# Mutating an antibody Fv against a ribbon-helix-helix protein

The surface covered by this antibody Fv was a patch of helices and adjoining loops on a ribbon-helix-helix domain-containing protein, where nonpolar side chains lay among polar and charged ones. Structures and outcomes alike were computed, with a model's judgment of each interface standing in for an assay.

Target sequence: MTIERVQTGVRLEKRLVKVLKALAEHRDMSLGDLIEGIVLHAFEGQTPFSPATLETISQLKRIYGLELGAADSHRLTEKEGG

Starting Fv: VH: EVQLVESGGGLVQPGGSLRLSCAASEFNLYFLSMSWVRQAPGKGLEWVSVIDFSNYTEYADSVKGRFTISRDNSKNTLYLQMNSLRAEDTGVYYCARLGDDKGGYWGQGTLVTVSS VL: DIQMTQSPSSLSASVGDRVTITCQASQDIDNKLNWYQQKPGKAPKLLIFDATKLKTGVPSRFSASGSGTDFTFTISSLQPEDIATYYCHQNYNDHQTFGQGTRLEIK

Computed backbone of the complex, before any changes:
């Protein structure tokens, strides 16, 4: 399947990005592939990860101090000065 | 229409090797959890292996260390490399997306016979 | 491994009968139990997922219930095309397992 990809910049919570990058490295995936897979599963109402992978993610969240959950989405205020 | 087509089965002696392939049409295997399931002649279904979209793999104890699941994104194809085959590995091998409203797709199966 | 025990191993019933098959897990698997139908010479087909949810396009005479360790699959009015072997399947953990199957025949 041939696709066109674009590069775009986003600002994400720092610990979330550390967990994503660590999982991608652990599983020998590109970060782009990981993000696309997560998003596509979410669009279909599907969980992307096996139970073992969810456990791995939980461990990575503890290592990097990521305590945010899905309920915190859209409720975050960025501490950015002008 | 979604189709999964297995190939690579055949007759092999104990201790031999085979590589099974599963080609998909109408959806992209790369972002899915995919499984191999086998069925010995006249017997029930036995799960063999899974690969999730994040490349996590798992195997039934009976095949662990001998079988390797993988996929090739450029060919939209799932593989099962089977080494050190035993008579008890004989059966029809299905590739499948198991277990949700978007899943439940199976190929027609490919026969593996391990016999002297 | 999680053992899945189906009952009965086989049964014979008439068109229009209510048919019930049970599946018992060796440990609590929450609702991670699926039901498959396999007709002779064919690949299995998913009927029920997450213990109770009917897959799109599956006739409403099929239903299922249960959670934890005890699960039940029901055909409310058996039809001729329902001759098949039925399997329960758990995907609670990565080491998935199937029940041994229930062969359903029509008198």
């Amino acid at each position: 399947m041939t696709i066109e990809r674009v590069q775009t910049g986003v600002r994400l919570e720092k610990r979330l990005v550390k967990v994503l990058k660590a999982l991608a490295e652990h599983r020998d995936m590109s970060l782009g592939d990981l993000i696309e897979g997560i998003v596509l599963h979410a669009f279909e109402g599907q969980t992307p990860f096996s139970p073992a992978t969810l456990e791995t993610i939980s461990q990575l969240k503890r290592i990097y101090g990521l305590e945010l959950g899905a309920a915190d989405s859209h409720r975050l205020t960025e501490k950015e000065g002008g | 229409e979604v189709q999964l087509v297995e190939s690579g089965g055949g007759l092999v002696q104990p201790g031999g090797s085979l590589r099974l392939s599963c080609a998909a049409s109408e959806f992209n295997l790369y972002f899915l959890s995919m499984s191999w399931v086998r069925q010995a002649p006249g017997k029930g279904l036995e799960w063999v292996s899974v690969i999730d979209f994040s490349n996590y793999t798992e195997y039934a104890d009976s095949v662990k260390g001998r079988f390797t699941i993988s996929r090739d994104n450029s060919k939209n194809t799932l593989y099962l490399q089977m080494n050190s085959l035993r008579a008890e590995d004989t059966g029809v091998y299905y590739c499948a997306r198991l277990g949700d409203d978007k899943g439940g797709y199976w190929g027609q199966g490919t026969l593996v016979t391990v016999s002297s | 491994d999680i053992q899945m025990t189906q009952s009965p191993s086989s049964l014979s019933a008439s068109v229009g009968d209510r048919v019930t098959i049970t599946c018992q897990a060796s440990q609590d698997i929450d609702n991670k139990l699926n039901w498959y139908q396999q007709k002779p010479g064919k690949a299995p087909k998913l009927l029920i997922f997450d213990a109770t949810k009917l897959k799109t396009g599956v006739p409403s005479r099929f239903s299922a219930s249960g959670s934890g360790t005890d699960f039940t699959f029901t055909i409310s009015s058996l039809q001729p095309e329902d001759i098949a072997t039925y399997y329960c399947h758990q995907n609670y953990n990565d080491h998935q397992t199937f029940g041994q199957g229930t062969r359903l025949e029509i008198k």

Numbering is sequential along each chain. At the start, heavy F53 in CDR-H2 lay against target M29, L34, G37, I38, H41, P48 and F49, with further contacts from its own loop and from CDR-H1, CDR-H3 and CDR-L3. Each mutant was made from and compared with the parent, the best design so far, which only an improvement replaced.

## CDR-H2 and the surrounding loops

Heavy S54->K, in CDR-H2, lowered predicted affinity. The serine had hydrogen-bonded to target R27 and rested against target F49, whereas the mutant could not be placed reliably. A long, positive side chain probably fitted poorly beside the arginine.

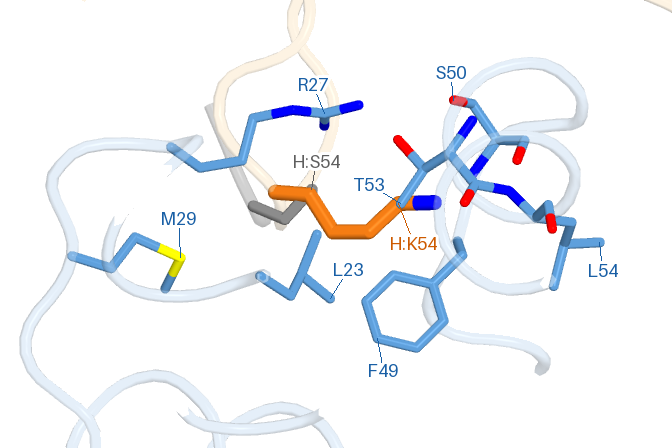
Heavy S54->K laid onto the parent's pose near target R27 and F49, with the old side chain gray, the new one orange and target residues blue. Throughout, dashed lines are the polar contacts of just the one model drawn; only those that persist from model to model count as bonds in the text.

Predicted affinity also fell with heavy D52->P, in the same loop. The aspartate had made hydrogen bonds to target S50 and T53, including the S50 backbone. No dependable pose emerged, but proline cannot supply those side-chain bonds and may also have strained the loop.

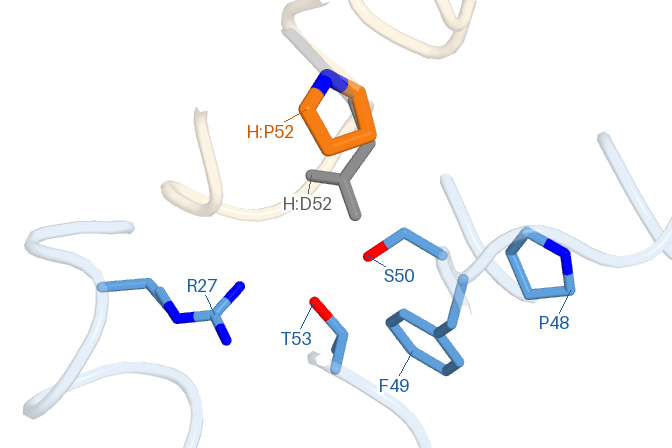
Heavy D52->P laid onto the parent's pose, near target S50 and T53.

Light Y92->M, in CDR-L3, left predicted affinity about level. The tyrosine had only grazed target P51, so there was presumably little to lose, although the mutant's own placement was uncertain.

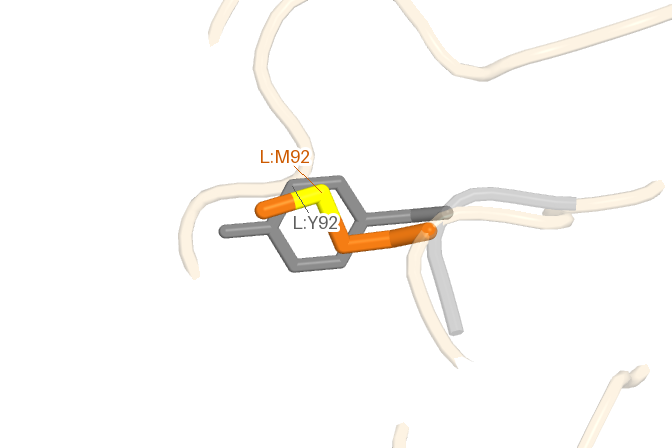
Light Y92->M, with no target residue close enough to draw.

With heavy Y30->G/heavy F53->Y/light N93->G, predicted affinity fell. The mutations removed the CDR-H1 tyrosine that bonded to target D33, added a hydroxyl to the ring on the nonpolar patch, and deleted a CDR-L3 side chain that brushed target P51. The new contacts were unresolved, and no single mutation could be blamed.

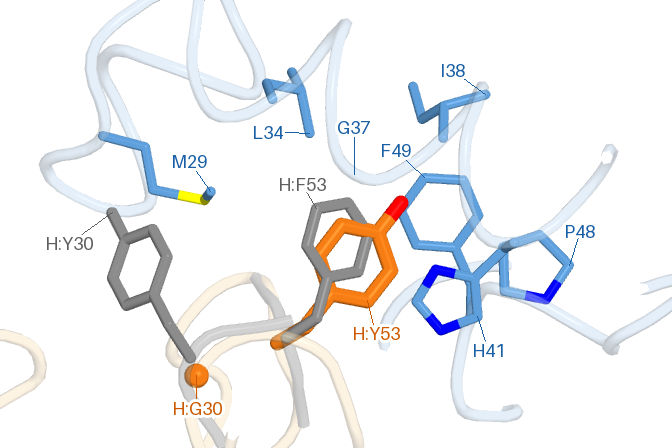
Heavy Y30->G/F53->Y, with target L34, I38, H41 and F49.

Heavy F31->N/N55->D/K102->S reduced predicted affinity. In the parent, heavy F31 in CDR-H1 lay against target G37 and L40, heavy N55 in CDR-H2 skimmed target R27, D28 and M29, and heavy K102 in CDR-H3 leaned on target Q46. Lost aromatic packing or a new negative charge near target D28 may have mattered, but no trustworthy structure distinguished the causes.

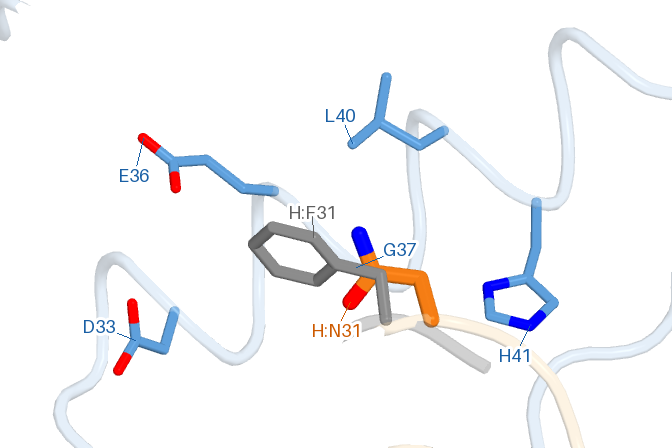
Heavy F31->N beside target G37, L40 and H41.

Light Y92->L made no appreciable difference to predicted affinity. Leucine, like tyrosine, had only a glancing contact with target P51. Together with the methionine result, this suggested that the position contributed little.

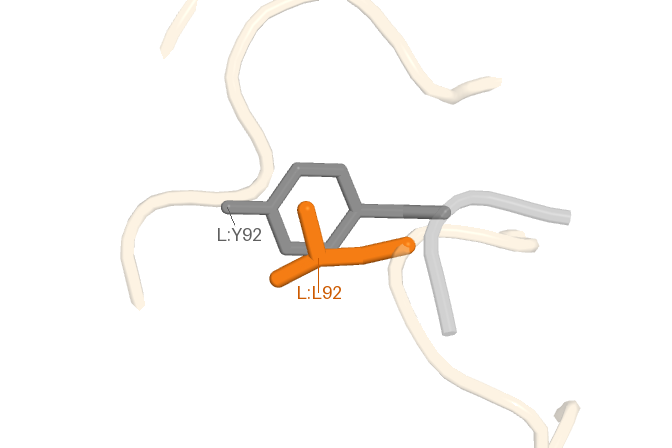
Light Y92->L, with no target residue within drawing distance.

For heavy Y56->W, in CDR-H2, predicted affinity dropped. The tyrosine had rested on target R27 and A52, and the mutant found no convincing pose. The larger indole may have been too bulky for that spot.

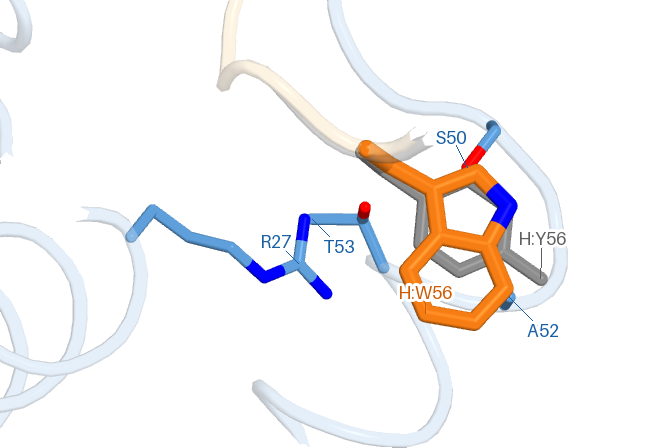
Heavy Y56->W near target R27, S50, A52 and T53.

Predicted affinity declined with heavy Y30->R/D52->G/S54->R. The original side chains had hydrogen-bonded to target D33, to target S50 and T53, and to target R27, respectively. What replaced those bonds was unclear. Arginine at heavy 54 might have been repelled as lysine perhaps was, but its effect was not isolated.

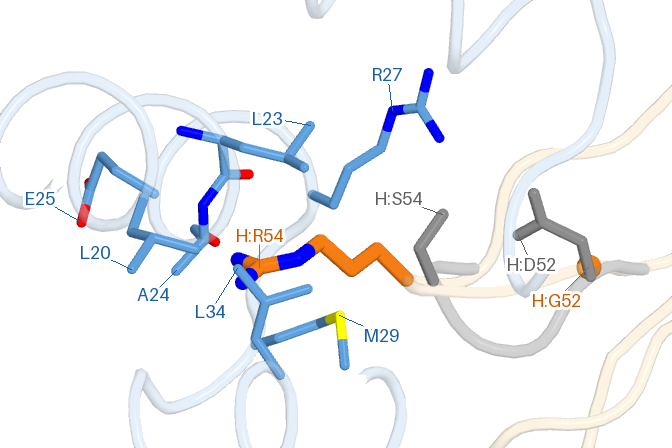
Heavy D52->G/S54->R laid onto the parent's pose, with target L23, R27, M29 and L34.

Heavy D100->Y, in CDR-H3, sent predicted affinity down. The aspartate had scarcely reached target Q46, and the mutant could not be positioned with confidence, so the contacts did not explain the loss.

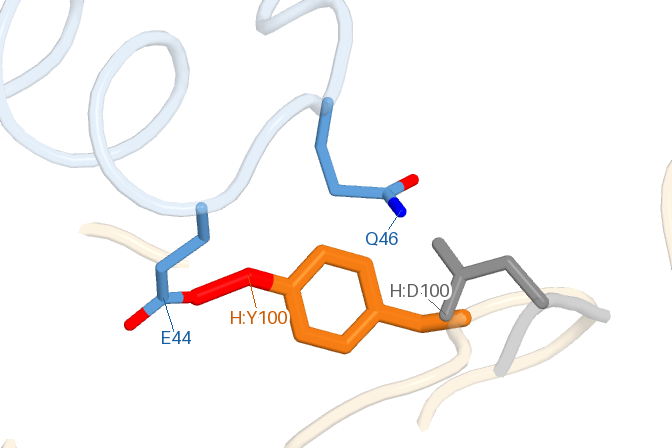
Heavy D100->Y near target E44 and Q46.

## The edge around target R27

Heavy Y56->F raised predicted affinity, and this mutant became the parent. The ring kept its contacts with target R27 and A52 and added target S50. Elsewhere, heavy N28 met target M1, while heavy D52 lost its hydrogen bonds and packing with target S50. Removing the hydroxyl may have let the ring settle better, though the gain came with a wider rearrangement.

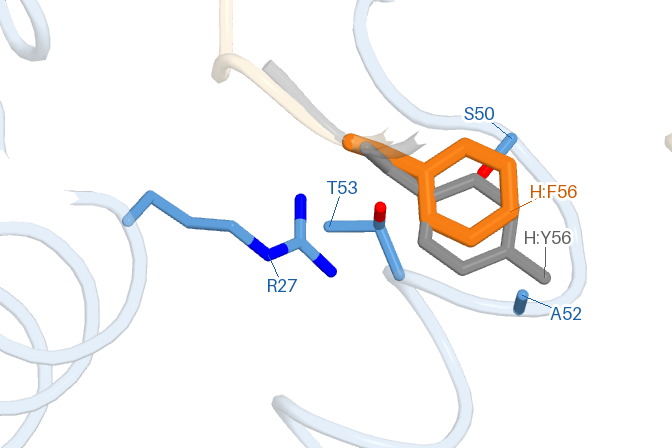
Heavy Y56->F near target R27, S50, A52 and T53.

Predicted affinity fell steeply with heavy N55->W. In the new parent, the asparagine lay against target R27 and hydrogen-bonded to its backbone. The mutant had no reliable pose; a bulky indole probably could not reproduce that close polar fit.

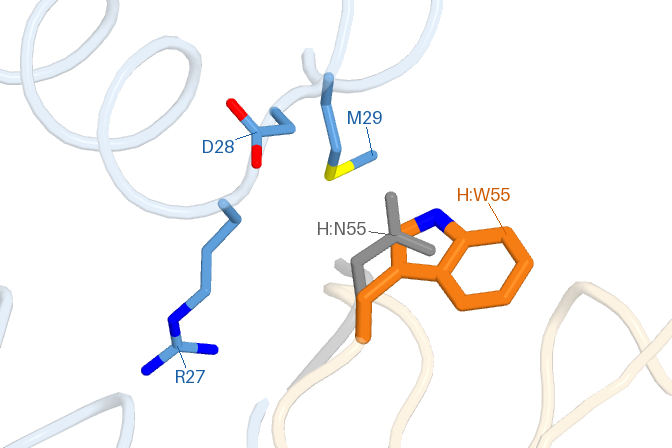
Heavy N55->W beside target R27, D28 and M29.

Heavy F56->N lowered predicted affinity. Asparagine still touched target R27 and formed a hydrogen bond to target S50, but gave up the ring's packing against target S50 and A52. Of the residues tried here, a plain phenyl ring seemed to cover this surface best.

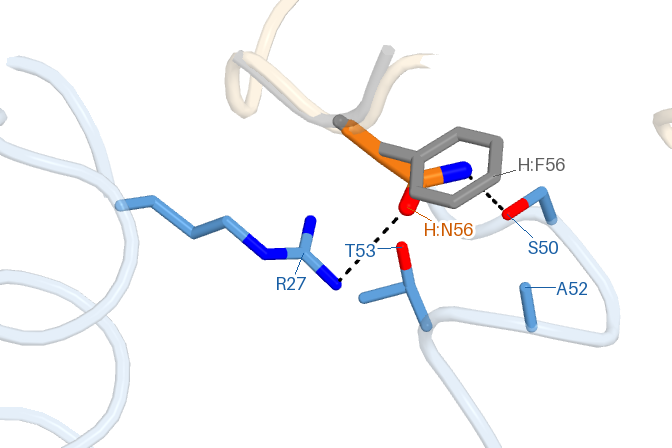
Heavy F56->N near target R27, S50, A52 and T53.

Heavy N55->G brought a large fall in predicted affinity. Glycine removed the amide that had bonded to the target R27 backbone, and no credible pose remained. With both a larger and a smaller residue faring badly, the asparagine's particular fit appeared important, though glycine may also have loosened the loop.

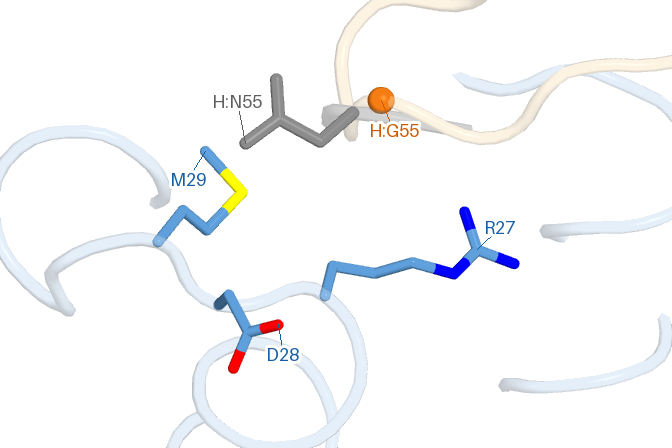
Heavy N55->G beside target R27, D28 and M29.

## The nonpolar patch and CDR-H1

With heavy F53->Y alone, predicted affinity dropped sharply. Phenylalanine had nestled among target L34, G37, I38, H41, P48 and F49. The mutant's placement was unresolved, but the added hydroxyl plausibly met a tight, greasy space with no hydrogen-bond partner in line.

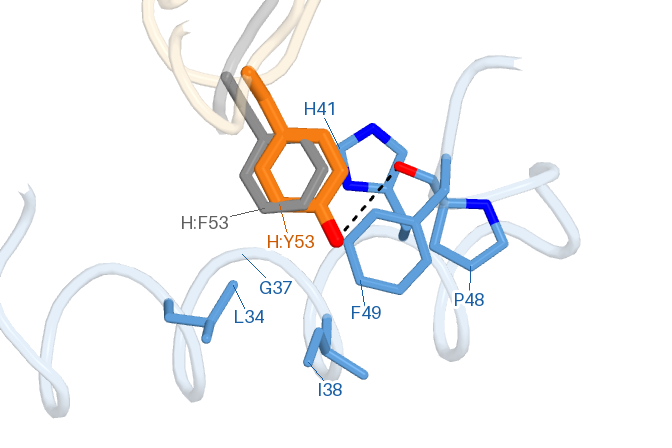
Heavy F53->Y among target L34, G37, I38, H41, P48 and F49.

Predicted affinity held roughly steady with heavy Y30->H, and the parent kept its tyrosine. That residue had pressed against target D33 and hydrogen-bonded to it, whereas histidine only brushed target R5 and D33. The bond therefore seemed dispensable.

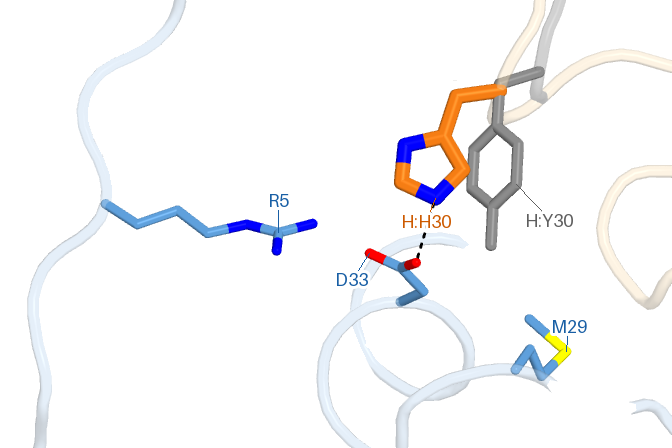
Heavy Y30->H near target R5, M29 and D33.

For heavy F31->H/F53->W/S54->T, predicted affinity rose, and all three mutations were carried forward. Heavy W53 kept the phenylalanine's contacts, reached target M29 and hydrogen-bonded to the backbone of target P48. Heavy T54 retained the bond to target R27 and added contact with target F49. Heavy 31 traded target E36, G37 and L40 for D33, and heavy N28 lost target M1.

An indole offers a broad nonpolar face and an NH positioned differently from tyrosine's hydroxyl, which could explain why it suited this patch. However, none of the three mutations was tested alone.

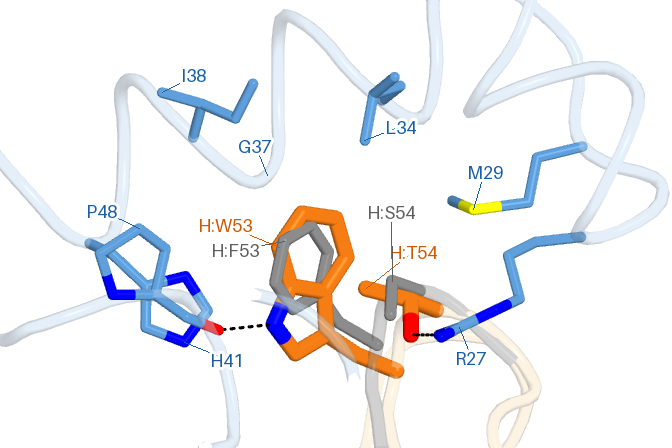
Heavy F53->W/S54->T with target R27, M29, L34, I38, H41 and P48.

## Around the target S50 loop

Heavy D52->G/heavy N55->G/light Y92->K cut predicted affinity severely. In the parent, heavy D52 only grazed target S50 and T53, as light Y92 did target P51, but heavy N55 still bonded to the target R27 backbone. The mutant gave no usable pose. Heavy N55->G was the likeliest cause, given its earlier effect alone, though the others may have contributed.

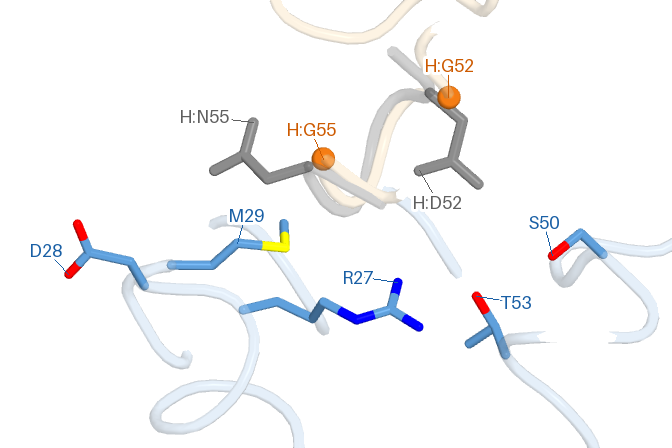
Heavy D52->G/N55->G with target R27, D28, M29, S50 and T53.

Predicted affinity rose with heavy D52->E, which was kept. Where aspartate had made only marginal contact with target S50 and T53, glutamate hydrogen-bonded to target S50. Its extra methylene probably gave the carboxylate enough reach to recover a bond lost when heavy Y56->F came in.

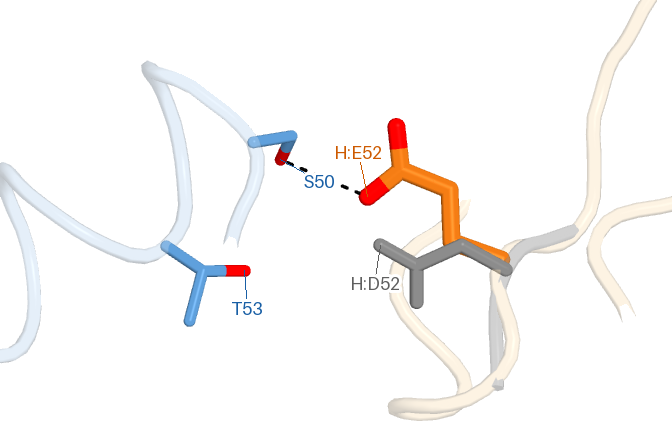
Heavy D52->E beside target S50 and T53.

## The whole interface

The best design carried heavy F31->H/D52->E/F53->W/S54->T/Y56->F and an unchanged light chain. Its predicted affinity was far above that of the start, and its interface was modelled with moderate confidence.

Final Fv: VH: EVQLVESGGGLVQPGGSLRLSCAASEFNLYHLSMSWVRQAPGKGLEWVSVIEWTNFTEYADSVKGRFTISRDNSKNTLYLQMNSLRAEDTGVYYCARLGDDKGGYWGQGTLVTVSS VL: DIQMTQSPSSLSASVGDRVTITCQASQDIDNKLNWYQQKPGKAPKLLIFDATKLKTGVPSRFSASGSGTDFTFTISSLQPEDIATYYCHQNYNDHQTFGQGTRLEIK

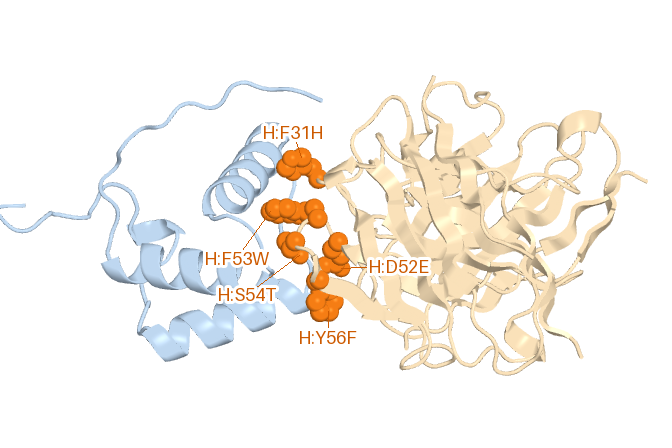
The whole final complex, with the target pale blue, the binder pale orange and side chains that differ from the start as orange spheres.

The predictions favored an interface carried by CDR-H2. Heavy 53 suited an aromatic without a hydroxyl on the patch around target L34, I38 and F49, with tryptophan also bonding to the target P48 backbone. Around it, the best design used glutamate at heavy 52 to reach target S50, a small hydroxyl residue at heavy 54 and asparagine at heavy 55 to hold target R27, and phenylalanine at heavy 56 to cover target R27 and A52.

Beyond that loop, light D94 bonded to target S50 and A52, and heavy K102 formed a salt bridge with target E44, though neither was tested alone. Heavy 30 and light 92 tolerated the single mutations tried.

The predictions disfavored proline at heavy 52, tyrosine at heavy 53 or 100, a long positive side chain at heavy 54, loss of the asparagine at heavy 55, and either a larger ring or a small polar residue at heavy 56.